Nanobody variants against a Steinernema hermaphroditum chromo shadow domain

The starting design is a nanobody (VHH) of 113 residues, modelled against a chromo shadow domain-containing protein from Steinernema hermaphroditum, where it lies across a largely hydrophobic face of the target's strands. All structures and binding outcomes here are computed predictions, not measurements.

Target sequence, possibly one domain of the protein: MVDPSEYGVANGQILEEIVGVSGVTGELVAVVKYRSGVIEAVPTEVVRVYYPIELIAFYENHLRVAPPQAPEAPEAPAA

Starting design: DVQLQASGGGSVQAGGSLRLSCVASQNISSFVLVGWYRQVPGSQRERVALIWEERAIYAGSVEGRFTISRDNAKNSIYLQMNNLKPEDSAVYYCRAEGARGYWGQGTQVTVSS

This is the structural model for those sequences.
Amino acid sequence: MVDPSEYGVANGQILEEIVGVSGVTGELVAVVKYRSGVIEAVPTEVVRVYYPIELIAFYENHLRVAPPQAPEAPEAPAA
Amino acid sequence: DVQLQASGGGSVQAGGSLRLSCVASQNISSFVLVGWYRQVPGSQRERVALIWEERAIYAGSVEGRFTISRDNAKNSIYLQMNNLKPEDSAVYYCRAEGARGYWGQGTQVTVSS
């Protein structure tokens, strides 16, 4: 349960870049940089509400896609 | 509830060094973004250094002089501050962010010319 009002995306900050996405908390959290220079950890469930295209672009740029063989799954756990 | 305890502040002359420590009450390996901020009276807290995974991100004014690190086994985040300048004087706060963010209490750093 995440209150988006705690994050810069809901408080007028303009996304400059998604630095990375991590699952170490048990949920996906993005590290984002705003045009103001502020850097923040924001759950992807919030990011996808405010910046869905940018989040999709981040994922596309960080996928490993191989013809006929997929790379080893980055999240080693079975599913 | 996560508690962060910052320590290591003090008074030094310009050109000196200090090492700040921040100990978390829970495993810091479960946080996404950890780091240090600083604040002078009348200003907003500003980023000094952040680390996530193995990447460190520094404010331009401290790059090359400060080094952030963490030790997951000790639940600790460190800031090695070298070649200190009077403009580095501030209250320094550690922060740990995951699904939620937590602040430590501040530790004062005072650099005399």

Numbering is sequential along each chain, not an antibody scheme. In the binder's CDR1, V32 rests on target S22 and V29, and L33 on target V31, E40 and A41. In CDR2, W52 covers target V19 through S22 and V31, while L50 and I57 join framework R47 around target I39. In CDR3, E97 lies against target A41 and hydrogen-bonds to its backbone, and A99 meets target E27 and makes a backbone hydrogen bond to target Y7. Every edit is to the binder and is made on the running best, initially this design.

1. Of the two, the starting design and the L33R variant, the better predicted binder is by far the starting design. Leucine in CDR1 sits against target V31, E40 and A41, whereas the arginine variant cannot be placed reliably. Burying a long, charged side chain there probably costs more than any attraction to target E40 repays.

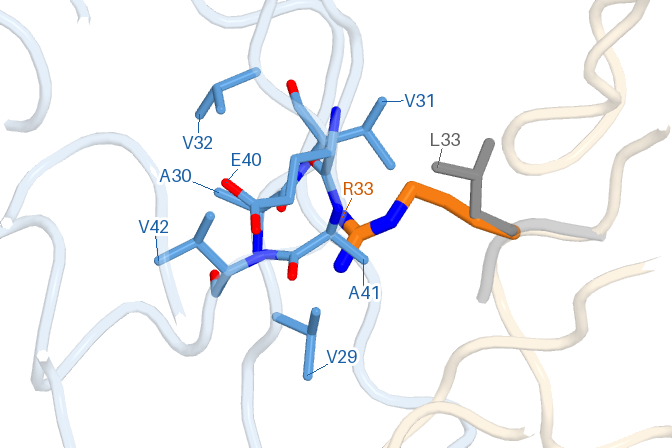
L33R laid onto the earlier design's pose, with the old side chain gray, the new one orange and target residues, including V31, E40 and A41, blue. Here and below, any dashes link polar atoms that lie close in one sampled model; some don't hold up in repeat predictions, and the text doesn't count them.

2. After E97S, G98N and A99L, predicted affinity is lower. These CDR3 edits replace the glutamate that bonds to target A41, a glycine that skims target T25, V29 and A41, and the alanine beside target Y7 and E27. No dependable pose emerges. A lost hydrogen bond or added bulk could be responsible, but the edits cannot be separated.

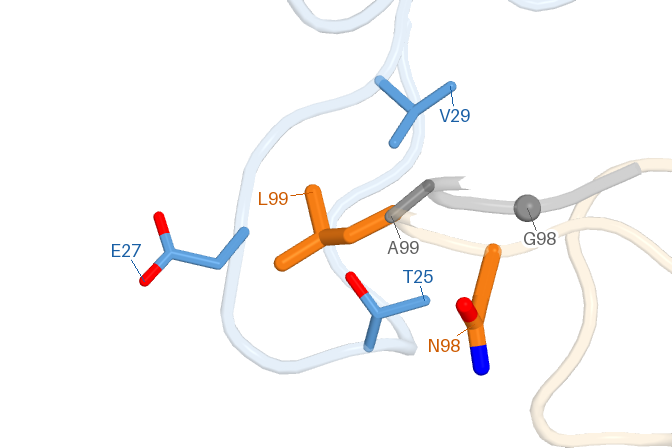
G98N and A99L with target T25, E27 and V29.

3. Carrying R55W, the nanobody is expected to be a weaker binder than the running best. The CDR2 arginine only grazes target V19, and with tryptophan the placement becomes uncertain. So light a contact does little to explain the loss. The starting design remains the running best.

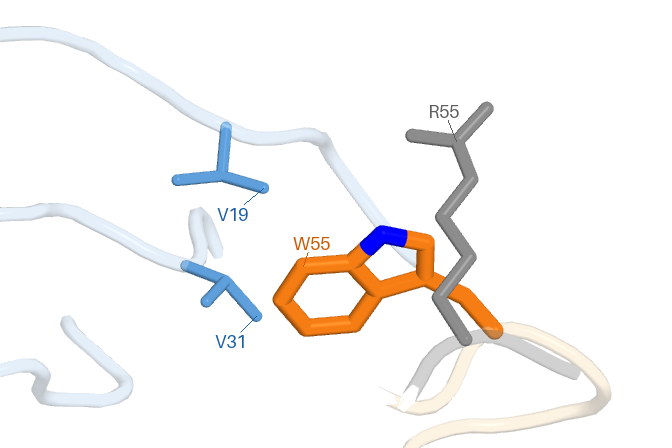
R55W with target V19 and V31.

4. Given W52F and R55K, predicted binding rises. In CDR2, phenylalanine keeps the contacts with target V19, G20 and V31 but gives up those with V21 and S22, while lysine brushes target V19 much as arginine does. The smaller ring may fit more comfortably over the target glycine, though neither edit is tested alone. Both are carried forward.

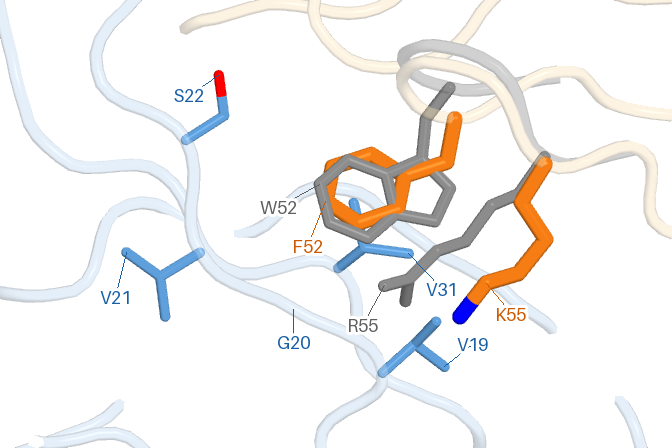
W52F and R55K with target V19 through S22 and V31.

5. Against the running best, S29F, I57V and A99F are predicted to leave a much poorer binder. The pose shifts. Binder position 29 loses its faint contact with target V24, position 57 adds target V19 and K33 to I39, and position 99 trades light contacts with target Y7, T25 and E27 for a seat on V24. Binder R47 reaches target A41, and the backbones of binder Y58 and G60 hydrogen-bond to target K33 and G37, respectively. However, binder V32 leaves target S22 and V29, and binder L50 leaves target I39. The new contacts apparently fail to make up for those lost.

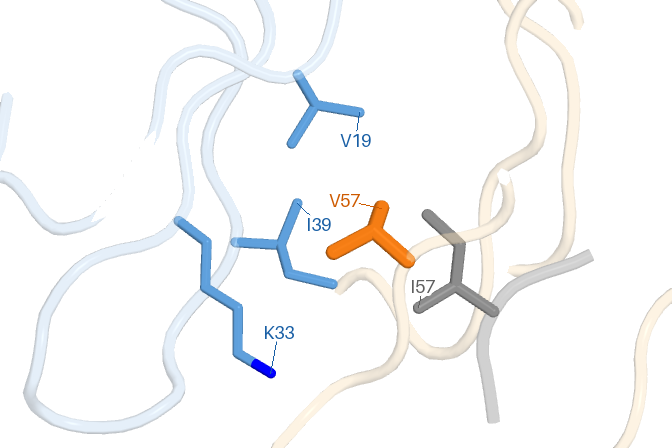
I57V with target V19, K33 and I39.

6. For L33A with F52W, the predicted call is sharply reduced binding. Alanine removes most of the side chain lying on target V31, E40 and A41, tryptophan restores the larger ring by target V19 and G20, and the complex no longer takes a clear shape. Both positions border target V31, so the pair may spoil the fit around it.

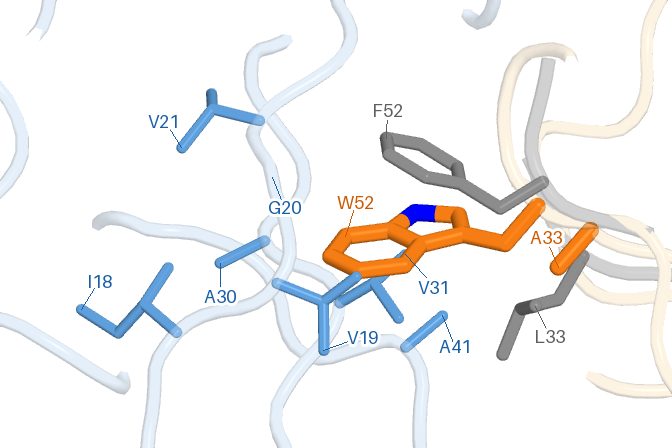
L33A and F52W laid onto the earlier design's pose, near target V19, G20, V31 and A41.

7. Between the running best and the L33F variant, the better predicted binder is the variant. Phenylalanine keeps target V31 but not leucine's contacts with E40 and A41. Elsewhere, binder I57 gains target V19, binder V32 loses target S22, and binder E97 loses its hydrogen bond to target A41. A good fit of the ring against the valine may outweigh these losses. L33F is carried forward.

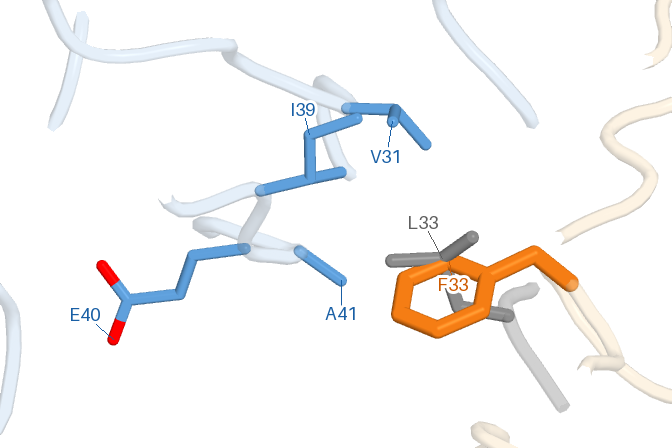
L33F with target V31, I39, E40 and A41.

8. After F52N, computed affinity is far lower. In the running best, this CDR2 ring covers target V19, G20, S22 and V31, and with asparagine the binder has no well-defined placement. A small polar amide is probably poor cover for such a nonpolar patch.

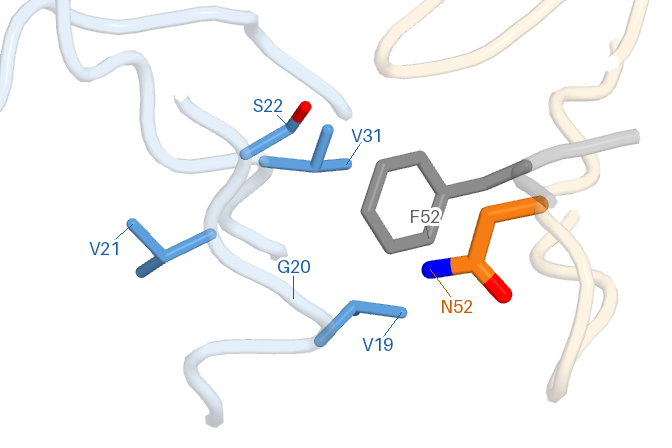
F52N with target V19 through S22 and V31.

9. Carrying F52L, the nanobody is predicted to bind more weakly than the running best. Leucine still reaches target V19 and V31 but loses G20 and S22. The penalty is milder than with asparagine, suggesting that hydrophobicity does part of the job and that a flat ring better covers the backbone exposed at the target glycine.

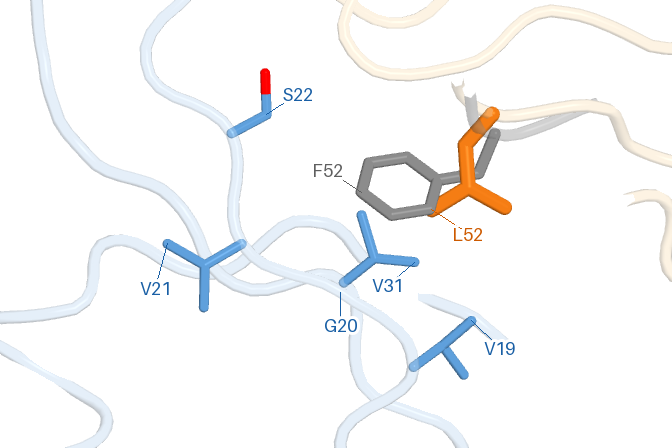
F52L with target V19 through S22 and V31.

10. Given S30N and F52W, modelled binding drops steeply. The CDR1 serine lies at the fringe of target V24 and T25, while the phenylalanine covers the patch around target G20. The variant finds no convincing pose. Tryptophan may crowd the site, but the starting design accommodates it, and S30N could share the blame.

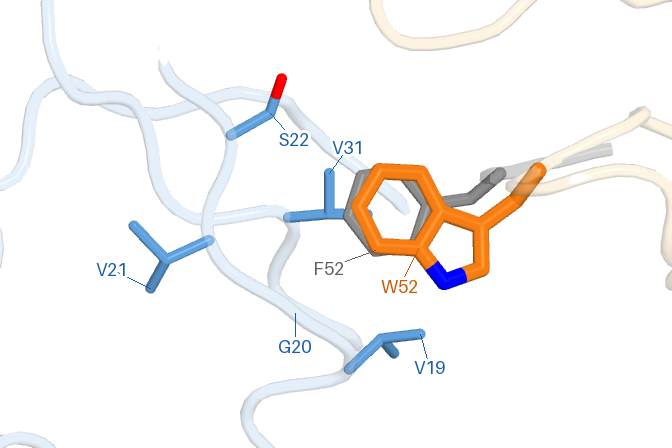
F52W with target V19 through S22 and V31.

11. Against the running best, S30Y and L50Y are predicted to leave a far poorer binder. Tyrosines replace a serine just within reach of target V24 and T25 and the CDR2 leucine resting on target I39, and the binding mode becomes unclear. Crowding at that isoleucine is plausible, though neither edit is isolated.

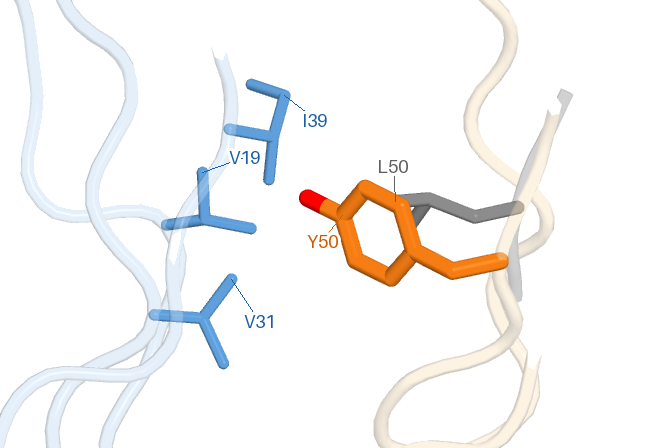
L50Y with target V19, V31 and I39.

12. For I57L, the prediction is reduced binding. The CDR2 isoleucine bridges target V19 and I39, whereas leucine here reaches only I39. The side chains are equal in size, so the change in branching probably costs the contact. The running best keeps I57.

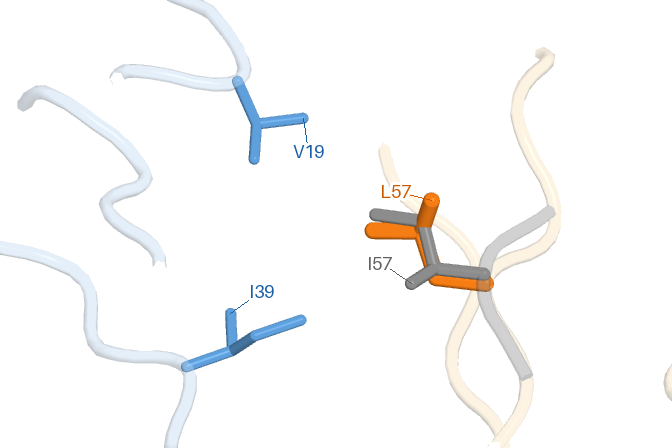
I57L with target V19 and I39.

13. Of the running best and the variant with F31R and L50D, the running best is predicted to bind much better. Binder F31 only skirts target V24, while binder L50 leans on target I39. With both charged, no reliable complex forms in the model. Aspartate against an isoleucine is a likely liability, although the arginine may contribute.

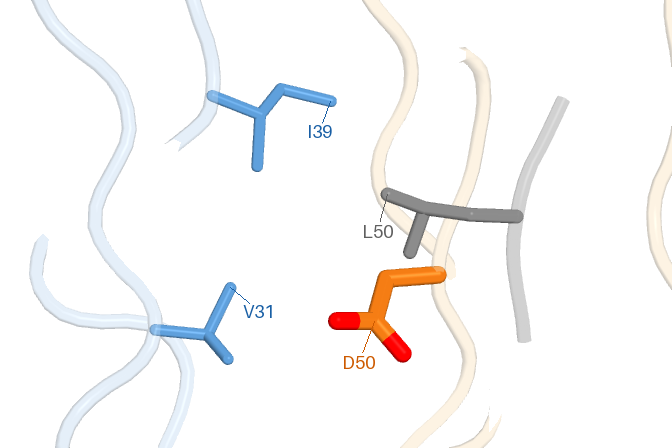
L50D with target V31 and I39.

14. After I57H and E97L, predicted affinity is much lower. A polar ring replaces the aliphatic bridge between target V19 and I39, and leucine replaces the CDR3 glutamate lying on target A41. The variant's position on the target is unresolved, and either change could upset the fit.

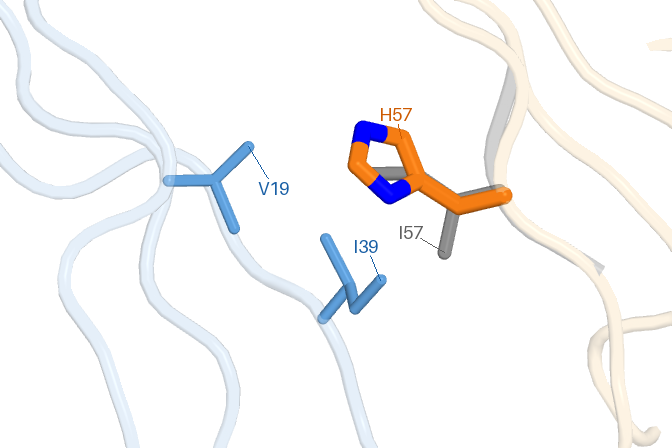
I57H laid onto the earlier design's pose, with target V19 and I39.

15. Carrying S29L, the nanobody is expected to be a stronger binder than the running best. Serine and leucine alike make only glancing contact with target V24, so the contacts do not explain the gain. An effect on the shape of CDR1 is possible. S29L is carried forward.

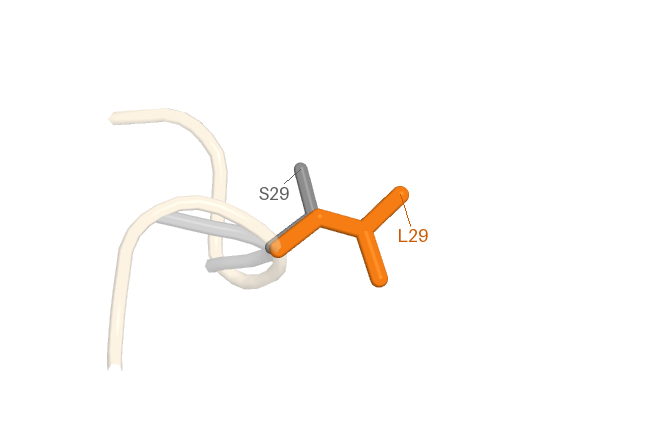
S29L, with no target residue close enough to be drawn.

16. Given F31M and F33W, predicted binding drops sharply. Of these CDR1 rings, F31 is marginal to target V24 and F33 sits on target V31. Their replacements yield no trustworthy pose. Tryptophan may be too large for a site that takes leucine or phenylalanine, but its effect is not separated from the methionine's.

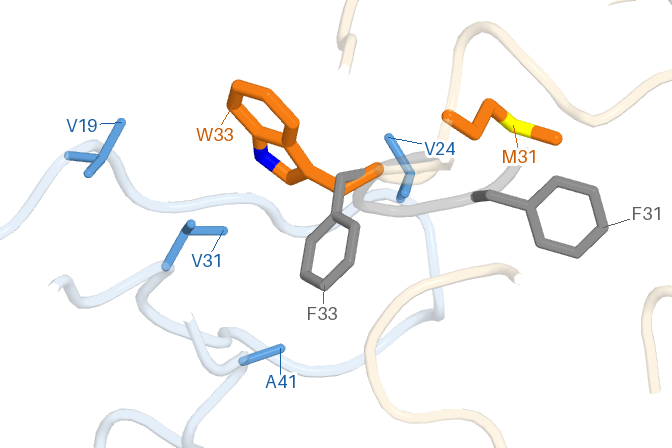
F31M and F33W laid onto the earlier design's pose, with target V19, V24, V31 and A41.

17. Against the running best, I28L, A56L and I57L are predicted to make a better binder. Binder positions 28 in CDR1 and 56 in CDR2 have no consistent contact with the target before or after. Leucine at 57 now retains both target V19 and I39, unlike in variant 12. The accompanying edits, or the earlier S29L, may seat the loops differently, though no single edit can take the credit. All three are carried forward.

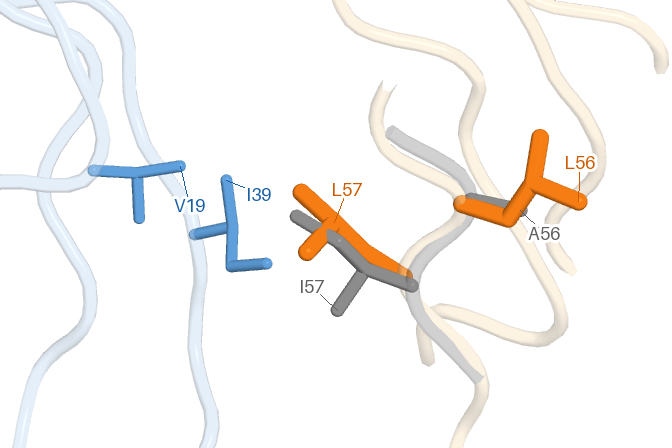
A56L and I57L with target V19 and I39.

18. For S30E, F31Q and K55Y, the predicted call is greatly reduced binding. The CDR1 edits bring a charge and an amide to the edge of the target loop at V24 and T25. K55Y removes a lysine that, in the running best, hydrogen-bonds to the backbone of target V19. Losing that bond may matter, but the variant has no settled pose to show it.

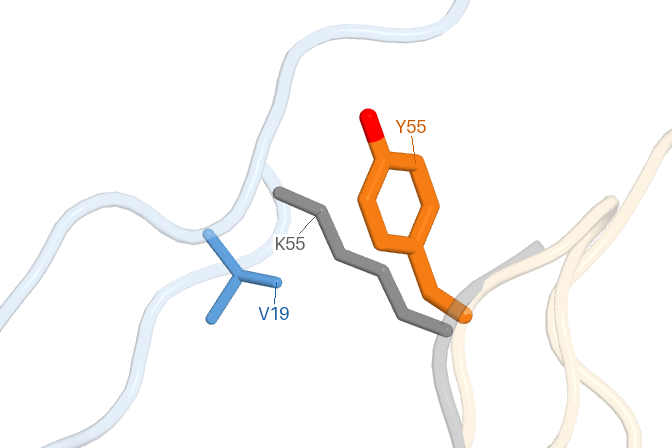
K55Y laid onto the earlier design's pose, with target V19.

19. Between the running best and the V32Q variant, the better predicted binder is the running best, by a wide margin. The CDR1 valine nestles against target V29, and with glutamine the binder cannot be located with any certainty. A longer, polar side chain probably disrupts this compact hydrophobic contact.

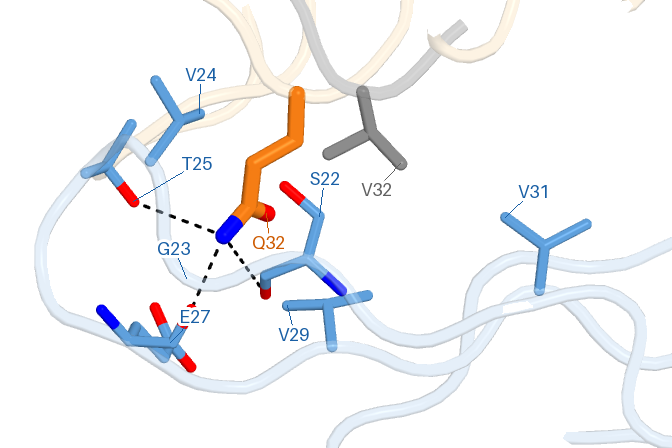
V32Q with target residues including S22, V24, V29 and V31.

The overall best is variant 17, which carries I28L, S29L, L33F, W52F, R55K, A56L and I57L. It is predicted to bind far better than the starting design, and its interface is modelled with confidence.

Final design: DVQLQASGGGSVQAGGSLRLSCVASQNLLSFVFVGWYRQVPGSQRERVALIFEEKLLYAGSVEGRFTISRDNAKNSIYLQMNNLKPEDSAVYYCRAEGARGYWGQGTQVTVSS

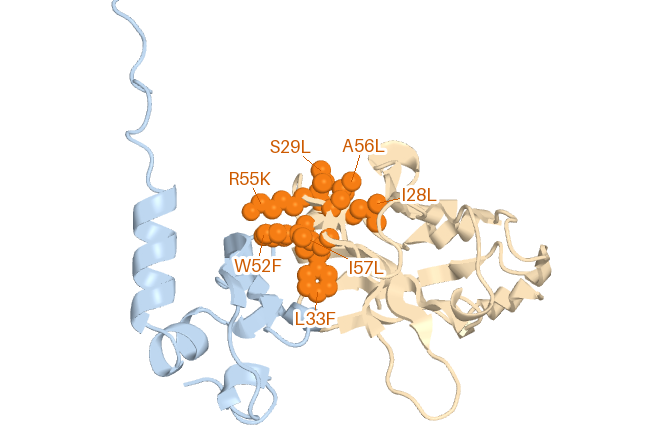
The whole final complex, with the target pale blue, the binder pale orange and side chains that differ from the start as orange spheres.

On this target, the predictions favor closely fitted hydrophobic side chains over the exposed strands. Phenylalanine is the best residue tried at binder position 33, against target V31, and at 52, over target V19, G20 and V31. Aliphatic residues surround these rings: binder V32 on target V29, binder L50 on target I39, and binder position 57 spanning target V19 and I39. Leucine at 57 is favored only in company with other loop edits, and on its own it fares worse than isoleucine.

The favored design keeps polar residues around this core. Binder K55 hydrogen-bonds to the backbone of target V19, and binder E97 rests on target A41. Binder R47, never edited, lies on target I39 and bonds to the backbone of target G37, despite the like charge of target K33 nearby. Leucine at binder position 29 also helps predicted binding while making little contact.

The predictions argue against polar or charged residues in the core, most directly glutamine at binder position 32, arginine at 33 and asparagine at 52, and against trading the ring at 52 for leucine. They also disfavor tryptophan at 55. Extra bulk at 33, 50 or 52 looks risky as well, although that evidence comes only from combined edits.